Scientist: The target is a DUF6898 domain-containing protein from Alphaproteobacteria, possibly just one domain of it: MADDTASGREILFEMTVVGQYVKVVAIDALTGIEVSITGPAAAPRGELRRIAMRKLERRLAREQ

The starting binder is an antibody Fv: VH: QVQLVQSGAEVKKPGSSVKVSCKASGYTFTSYVDSWVRQAPGQGLEYLGIIVHRFGYTNYNEKFKGRVTITADKSTSTAYMELSSLRSEDTAVYYCARQYHASDGSNENYYVWGQGTMVTVSS VL: DVVMTQSPLSLPVTLGQPASISCRSSQSLLRSNGKAGLYWFQQRPGQSPRRLIYEMSKRDSGVPDRFSGSGSGTDFTLKISRVEAEDVGVYYCMQLYRLPLTFGQGTKLEIK

Predicted complex (target, then binder):
């Protein structure tokens, strides 16, 4: 829900609670590249966003 | 690779609105971003806005000050751009473009353009 | 907004000779991973644009290897090593560093 900019990107987050878990999707609005993680619903939302962001950064950096 | 097929040419009067459609032929399994860009006769490319398919997030060029509305229909893989309060200077070819990535594990990046839609605004 | 400035705007070239097109951004397009949010497009007469180069230097699928892209954080170059008749058209740079997306003015390549 909150937009965070990482390294000159427009990053969007979506969090969906399913039972005791939350799915976090992070997407780069410039390219459409997305990743997801699943974490405990009790985990701090900031921590979940940081984990998703780090996964997205690795995906954006991957060699083609 | 997807093909984007746009709706046909339109002739409009000043003050009216136009809605251009952009439908993907082919399957896109991953997230994608649709961009809308226009080109006046003999001129360069001008950004109108984007829609991020997954969230429906939009960003618009402030030059148009709310005259542009971009939407999408997820069930038909179709995006729409509506431009209101048309003026003669809105005469242009309107393009959609889609950026997406292969779902086959290659992560290959694709950027495809529609064929364009000519919109003519005249009295 | 990031301003993109292309030069030259008109580029007459002899067949078989190299061509070079410059694009300059008003701010750095470099990301922390060393890649730049810069694409190059070709628009042949009467056609839609086609992407040639993404991330400053990566050739799109099906693009001949005579096309190459390079640059720094603010200065970018598209090179054609040997111009062919099919290369006639207008070339645009576009930044994808931040919204709104912005284009250079275009460079019209012609055979003289």
């Amino acid at each position: 829900m909150a937009d965070d900019t990482a390294s000159g990107r427009e990053i969007l987050f979506e969090m969906t609670v399913v039972g005791q878990y939350v799915k976090v999707v992070a997407i780069d609005a410039l390219t459409g590249i997305e990743v997801s993680i699943t974490g405990p619903a009790a985990a701090p939302r900031g921590e979940l966003r940081r984990i998703a962001m780090r996964k997205l950064e690795r995906r954006l950096a991957r060699e083609q | 690779q997807v093909q984007l097929v746009q709706s046909g040419a339109e002739v409009k009067k000043p003050g009216s609105s136009v809605k251009v459609s952009c439908k993907a032929s082919g399957y896109t399994f991953t997230s994608y971003v649709d961009s809308w860009v226009r080109q006046a006769p003999g001129q360069g490319l001008e950004y109108l806005g984007i829609i991020v398919h997954r969230f429906g997030y939009t960003n618009y060029n402030e030059k148009f000050k709310g005259r542009v509305t971009i939407t999408a229909d997820k069930s038909t893989s179709t995006a729409y751009m509506e431009l209101s309060s048309l003026r003669s200077e809105d005469t242009a070819v309107y393009y959609c473009a889609r950026q997406y990535h292969a779902s086959d594990g290659s992560n290959e990046n694709y950027y495809v353009w529609g064929q364009g839609t000519m919109v003519t605004v005249s009295s | 907004d990031v301003v993109m400035t292309q030069s030259p705007l008109s580029l007459p070239v002899t067949l078989g000779q190299p061509a070079s097109i410059s694009c300059r951004s008003s701010q750095s397009l470099l990301r922390s991973n060393g890649k730049a949010g810069l694409y190059w497009f070709q628009q042949r007469p009467g056609q839609s644009p086609r992407r040639l180069i993404y991330e400053m230097s990566k050739r799109d699928s099906g693009v001949p290897d005579r096309f190459s892209g390079s640059g720094s954080g603010t200065d970018f170059t598209l090179k054609i090593s040997r111009v062919e008749a099919e290369d006639v058209g207008v070339y645009y740079c576009m930044q994808l560093y931040r919204l709104p997306l912005t284009f250079g003015q275009g460079t019209k390549l012609e055979i003289k």

Where do they meet, numbering each chain sequentially?

Colleague: The structures and binding outcomes here are all computational predictions, not measurements. Heavy-chain CDR-H2 lies across target strands, where hydrophobic Leu12, Val25 and Ile27 sit near acidic Glu14 and Glu34. CDR-H3 meets the target loop at Leu30 and Thr31, while the light chain reaches target Gly8 to Glu10 and Leu30.

Scientist: What does heavy-chain Asn107→Asp + light-chain Tyr39→Ala do?

Colleague: The mutant ranks lower than the start. Originally, Asn107 in CDR-H3 grazes target Arg59 and Arg62, and Tyr39 in CDR-L1 grazes target Thr31. The mutant has no reliable pose, so contacts cannot explain the loss.

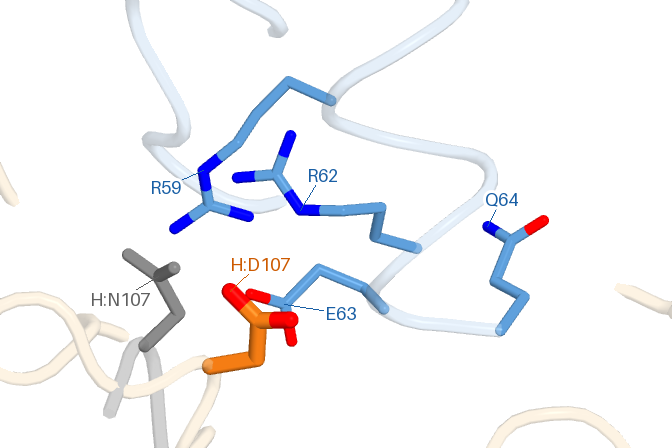
Heavy-chain Asn107→Asp, with the old side chain gray, the new one orange, and target residues including Arg59 and Arg62 blue. Here and below, any dashes link polar atoms that lie close in one sampled model; a bond that most other predictions lack is treated as absent in the text.

Scientist: And light-chain Arg31→Tyr + Leu101→Val?

Colleague: Predicted affinity falls sharply. Arg31 in CDR-L1 starts against target Arg9, despite their like charges, and Leu101 in CDR-L3 brushes target Leu30. The mutant's placement is uncertain, and either substitution could be responsible.

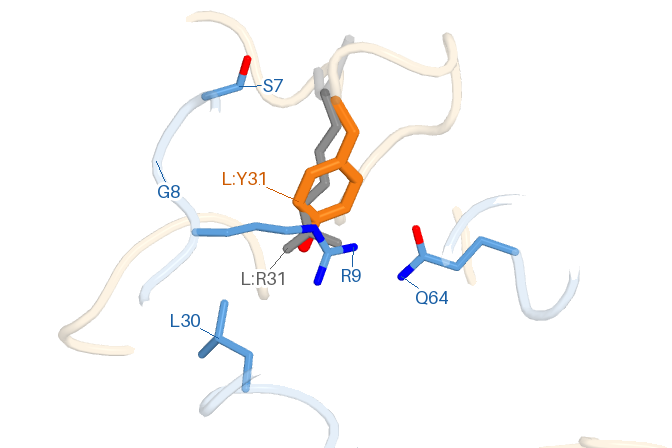
Light-chain Arg31→Tyr, with target Gly8, Arg9 and Leu30.

Scientist: Heavy-chain Asn107→Ser + light-chain Tyr97→Phe?

Colleague: The ranking hardly moves. Ser107 rests against target Glu63. In CDR-L3, Phe97 keeps tyrosine's contact with target Gly8, suggesting the hydroxyl is dispensable.

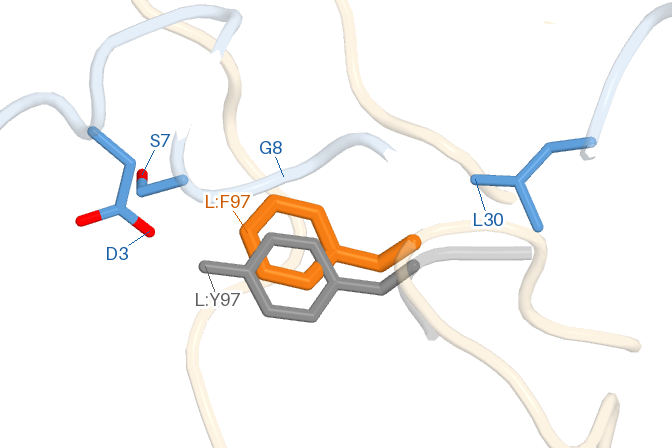
Light-chain Tyr97→Phe, with target Ser7, Gly8 and Leu30.

Scientist: What about heavy-chain Asn107→Asp alone?

Colleague: The predicted effect is neutral. Aspartate forms a salt bridge with target Arg62 but approaches negatively charged Glu63, which may cancel the benefit. This points to light-chain Tyr39→Ala as the liability in the earlier pair.

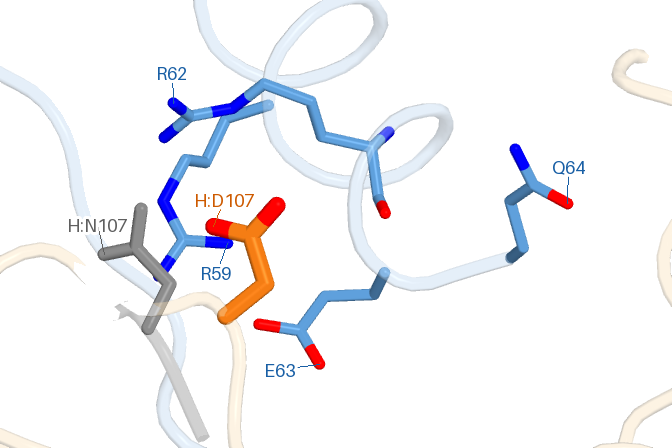
Heavy-chain Asn107→Asp, with target Arg62 and Glu63.

Scientist: Heavy-chain Phe55→Val?

Colleague: That is predicted to boost binding greatly, and it becomes the working design. In CDR-H2, phenylalanine spans target Leu12, Phe13, Glu14, Val25 and Ile27, whereas valine keeps Leu12, Glu14 and Ile27. The smaller hydrophobic side chain may let the antibody settle better: heavy-chain Ser31 gains a hydrogen bond to the target Gly32 backbone, heavy-chain Arg54 reaches target Glu14, and light-chain Asn33 meets target Ala61.

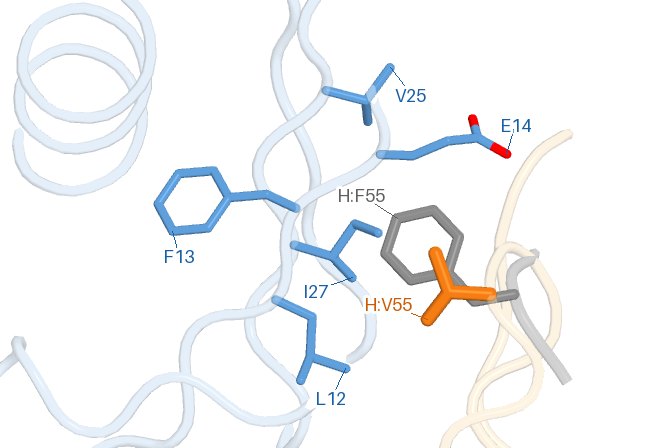
Heavy-chain Phe55→Val, with target Leu12, Glu14 and Ile27.

Scientist: From there, heavy-chain His101→Ile?

Colleague: Predicted affinity falls. Histidine in CDR-H3 touches target Thr31 and Ile33, but isoleucine keeps only Ile33. Heavy-chain Asn107 also loses its hydrogen bond to target Arg59. A branched, nonpolar side chain may fit this loop edge poorly.

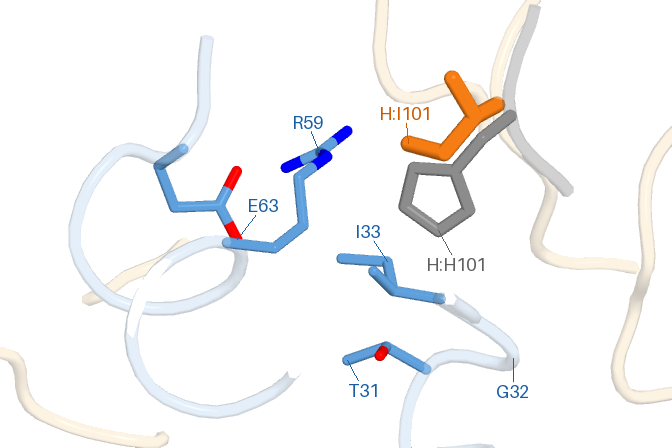
Heavy-chain His101→Ile, with target Thr31, Ile33 and Arg59.

Scientist: Heavy-chain Arg54→Ser + light-chain Asn33→Ser?

Colleague: It ranks far lower, with no dependable pose. Arg54 lies over target Val25 and Ile27 and forms salt bridges with Glu14 and Glu34. Serine has neither that reach nor that charge. That is a plausible cause, but Asn33, which touches target Ala61, changes too.

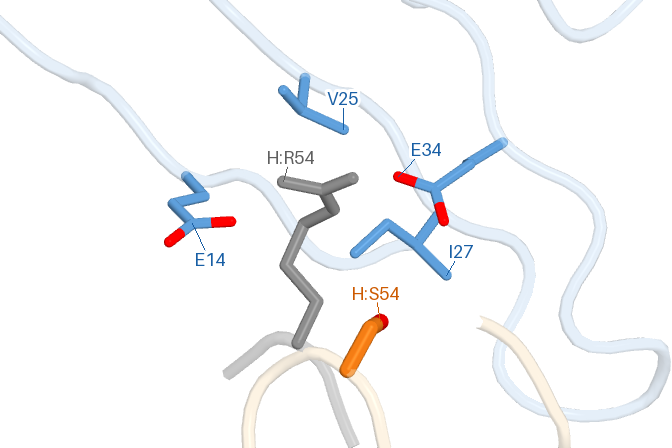
Heavy-chain Arg54→Ser, with target Glu14, Val25, Ile27 and Glu34.

Scientist: Heavy-chain Val52→Tyr + light-chain Asn33→Tyr?

Colleague: The predicted effect is strongly negative. Val52 sits against target Leu12 and Ala29, while Tyr52 instead meets Ile27 and Gly32 and hydrogen-bonds to Glu34. Light-chain Tyr33 keeps target Ala61 and adds Leu60. However, heavy-chain Ser31 loses its packing against target Glu34, as does Arg54 against target Glu14 and Val25. Either ring's bulk may displace useful contacts.

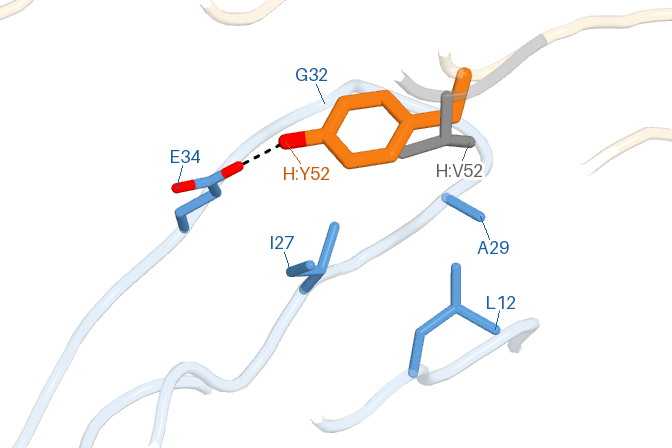
Heavy-chain Val52→Tyr, with target Leu12, Ile27, Ala29 and Glu34.

Scientist: Heavy-chain Asn107→Asp + light-chain Ser32→Tyr?

Colleague: Predicted affinity rises, and both substitutions join the working design. Asp107 replaces a hydrogen bond to target Arg59 with salt bridges to Arg59 and Arg62. In CDR-L1, where Ser32 has no stable contact, tyrosine lies against target Arg9 and the helix residues Glu57, Leu60 and Ala61. Light-chain Arg31 leaves target Arg9 for Leu30 and a salt bridge with Asp28, and light-chain Asn33 hydrogen-bonds to the target Ala61 backbone. Charge pairing and broader packing could both contribute.

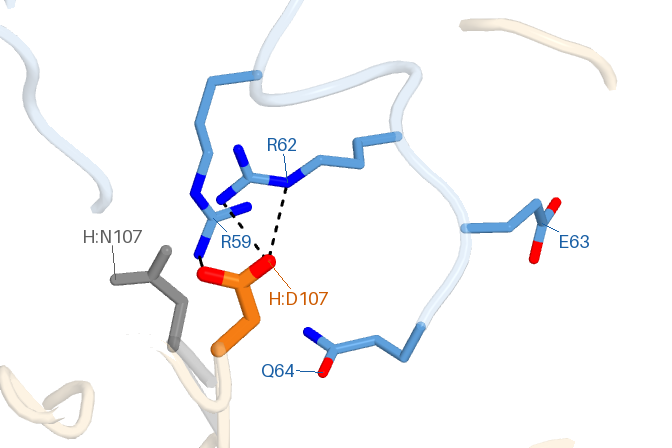
Heavy-chain Asn107→Asp, with target Arg59, Arg62 and Gln64.

Scientist: Then light-chain Tyr32→Leu?

Colleague: That is predicted to diminish binding. Leucine contacts target Asp4 instead of the helix, and light-chain Arg31 loses target Asp28 and Leu30, returning near Arg9. Tyrosine's broad ring seems to support an arrangement that leucine cannot.

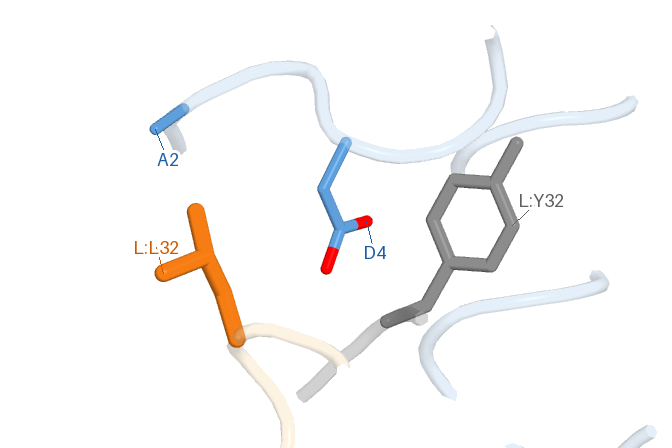
Light-chain Tyr32→Leu, with the old binder laid onto the new pose beside target Ala2 and Asp4.

Scientist: Heavy-chain Val33→Phe + light-chain Arg98→Tyr?

Colleague: This mutant ranks much lower. In the working design, Val33 in CDR-H1 skims target Ala29, Thr31 and Gly32, and Arg98 in CDR-L3 skims target Thr5, Ala6 and Leu30. There may be too little room for a ring, but without a trustworthy pose the cause stays open.

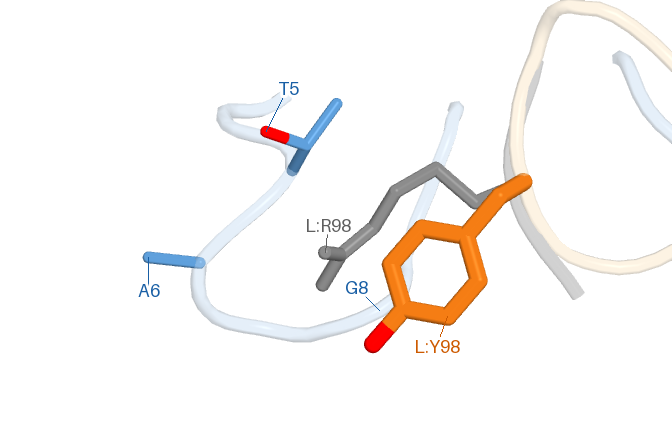
Light-chain Arg98→Tyr, with the mutant laid onto the earlier design's pose beside target Thr5, Ala6 and Gly8.

Scientist: Heavy-chain Asp107→Asn + light-chain Leu96→Asn?

Colleague: The predicted effect is negative. Position 107 trades its salt bridges for a hydrogen bond to target Arg59. In CDR-L3, Asn96 hydrogen-bonds to the backbone of target Leu30, a residue that leucine only brushes. Meanwhile, light-chain Arg31 loses target Asp28 and Leu30, and heavy-chain Ser31 loses its bond to target Gly32. Neither substitution can be blamed alone.

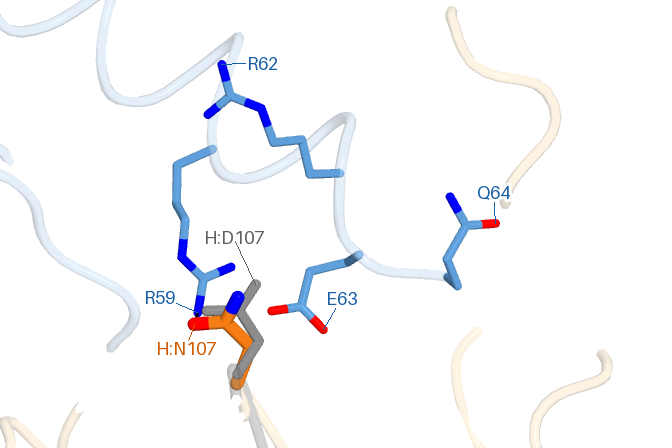
Heavy-chain Asp107→Asn, with target Arg59 and Arg62.

Scientist: How does heavy-chain His101→Asn fare?

Colleague: It ranks about level, so histidine stays. Like isoleucine, asparagine keeps target Ile33 and loses Thr31, so that loss cannot explain their different outcomes. Polarity or shape may matter.

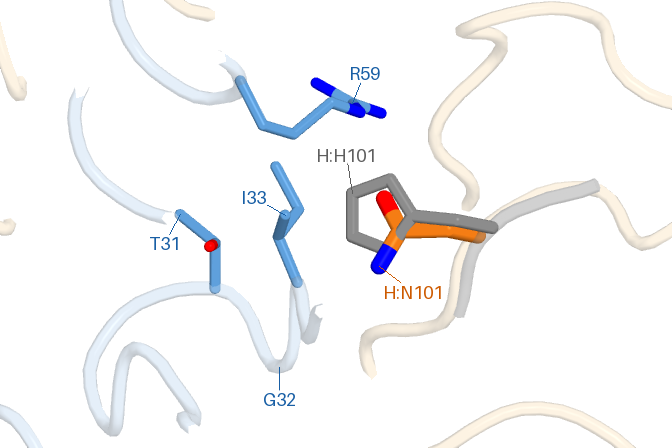
Heavy-chain His101→Asn, with target Thr31 and Ile33.

Scientist: Heavy-chain Asp107→Leu?

Colleague: Predicted affinity holds steady, and aspartate stays. Leucine gives up the salt bridges but lies against target Arg59, Glu63 and Gln64, while light-chain Lys58 gains a salt bridge to target Glu63. These contacts may compensate, so a charge at 107 appears optional.

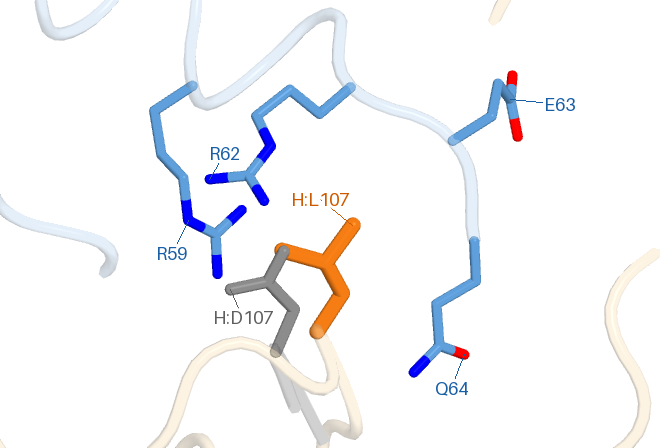
Heavy-chain Asp107→Leu, with target Arg59, Glu63 and Gln64.

Scientist: Heavy-chain Val55→Ala + Asp107→Ser?

Colleague: Together they are predicted to diminish binding. Ala55 scarcely reaches target Leu12 and Ile27, and Ser107 keeps only target Gln64. Given the tolerance at 107, I suspect alanine is too small, though this pair does not isolate it.

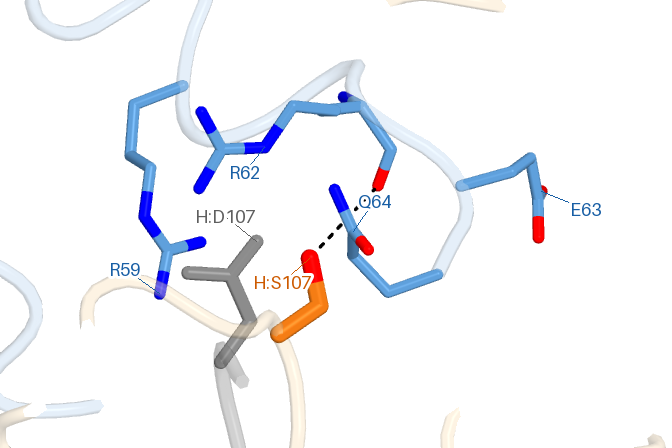
Heavy-chain Asp107→Ser, with target Arg59, Arg62 and Gln64.

Scientist: Light-chain Tyr97→Phe + Arg98→Gln?

Colleague: The ranking is essentially unchanged, and neither is kept. Position 97 loosens its contact with target Gly8, while Gln98, like arginine, only grazes the target. Light-chain Lys35 picks up target Glu63. This edge of CDR-L3 seems to allow some variation.

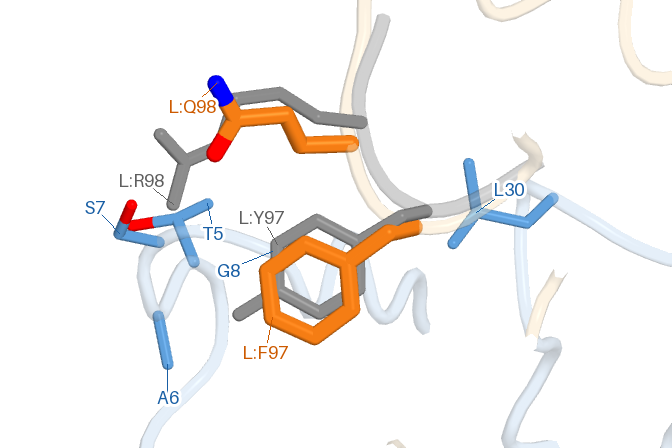
Light-chain Tyr97→Phe + Arg98→Gln, with target Thr5 to Gly8 and Leu30.

Scientist: Light-chain Arg31→Glu?

Colleague: Predicted affinity falls. Glutamate forms a salt bridge with target Arg9 but gives up Asp28 and Leu30. Although heavy-chain His101 gains a hydrogen bond to the target Thr31 backbone, arginine's combination of charge pairing and packing appears more valuable.

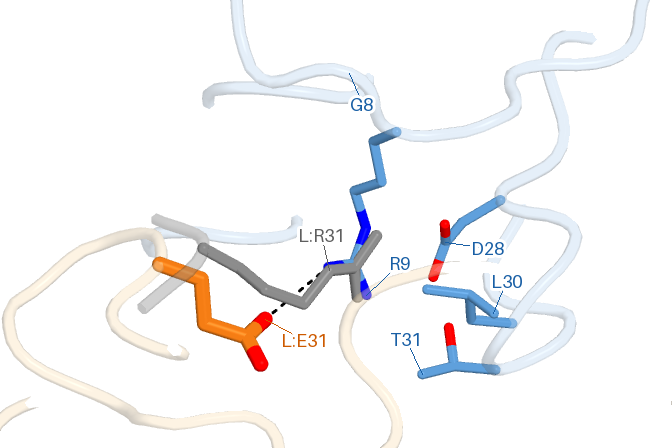
Light-chain Arg31→Glu, with target Arg9, Asp28 and Leu30.

Scientist: Heavy-chain Ser31→Asn + His101→Asn?

Colleague: The predicted effect is about neutral, leaving the working design as it is. In CDR-H1, Asn31 still touches target Glu34 but lacks serine's hydrogen bonds to Gly32 and Glu34. Asn101 keeps target Ile33 and bonds to the Thr31 backbone, perhaps offsetting the loss.

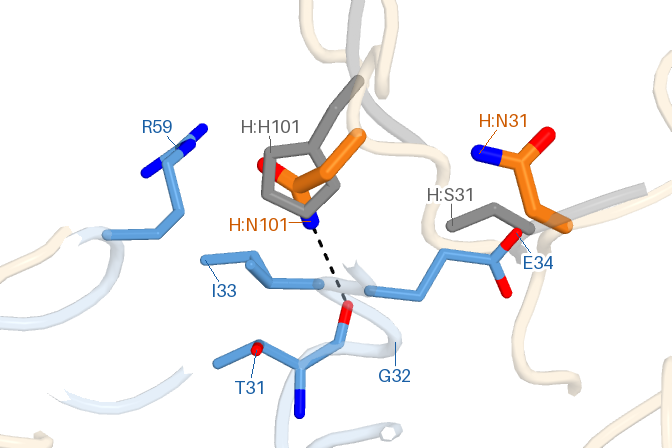
Heavy-chain Ser31→Asn + His101→Asn, with target Thr31 to Glu34.

Scientist: Which design comes out best overall?

Colleague: The one carrying heavy-chain Phe55→Val + heavy-chain Asn107→Asp + light-chain Ser32→Tyr. It ranks far higher than the start, and its interface is confidently predicted: VH: QVQLVQSGAEVKKPGSSVKVSCKASGYTFTSYVDSWVRQAPGQGLEYLGIIVHRVGYTNYNEKFKGRVTITADKSTSTAYMELSSLRSEDTAVYYCARQYHASDGSDENYYVWGQGTMVTVSS VL: DVVMTQSPLSLPVTLGQPASISCRSSQSLLRYNGKAGLYWFQQRPGQSPRRLIYEMSKRDSGVPDRFSGSGSGTDFTLKISRVEAEDVGVYYCMQLYRLPLTFGQGTKLEIK

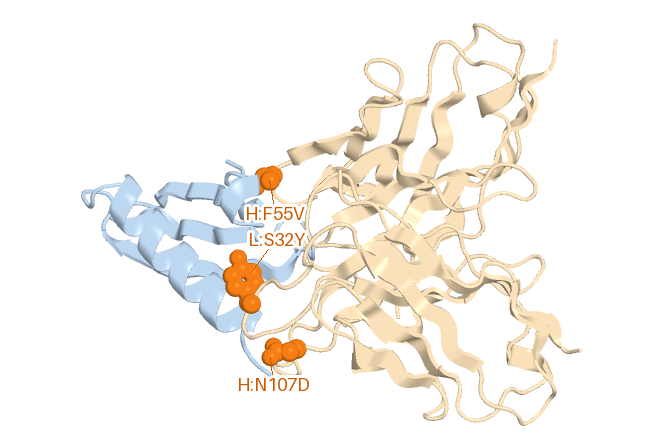
The whole final complex, with the target pale blue, the binder pale orange, and side chains that differ from the start as orange spheres.

Scientist: So what does this target want from a binder?

Colleague: Over the target strands, the predictions favor compact hydrophobic side chains, with valine at heavy-chain 55 and probably at 52. They appear to favor a long, positive residue at heavy-chain 54, between target Glu14 and Glu34, and a polar one, histidine or asparagine, at heavy-chain 101.

On the light chain, they favor Tyr32 against the target helix and Arg31 paired with target Asp28. Heavy-chain 107 is more permissive, accepting aspartate or leucine. Heavy-chain Gln99 and light-chain Leu99 both contact target Leu30, but their preferences are untested.

The predictions argue against phenylalanine at heavy-chain 55, isoleucine at heavy-chain 101, glutamate at light-chain 31 and leucine at light-chain 32. Paired substitutions also caution, less directly, against rings at heavy-chain 33 and 52, and against alanine at heavy-chain 55 or light-chain 39.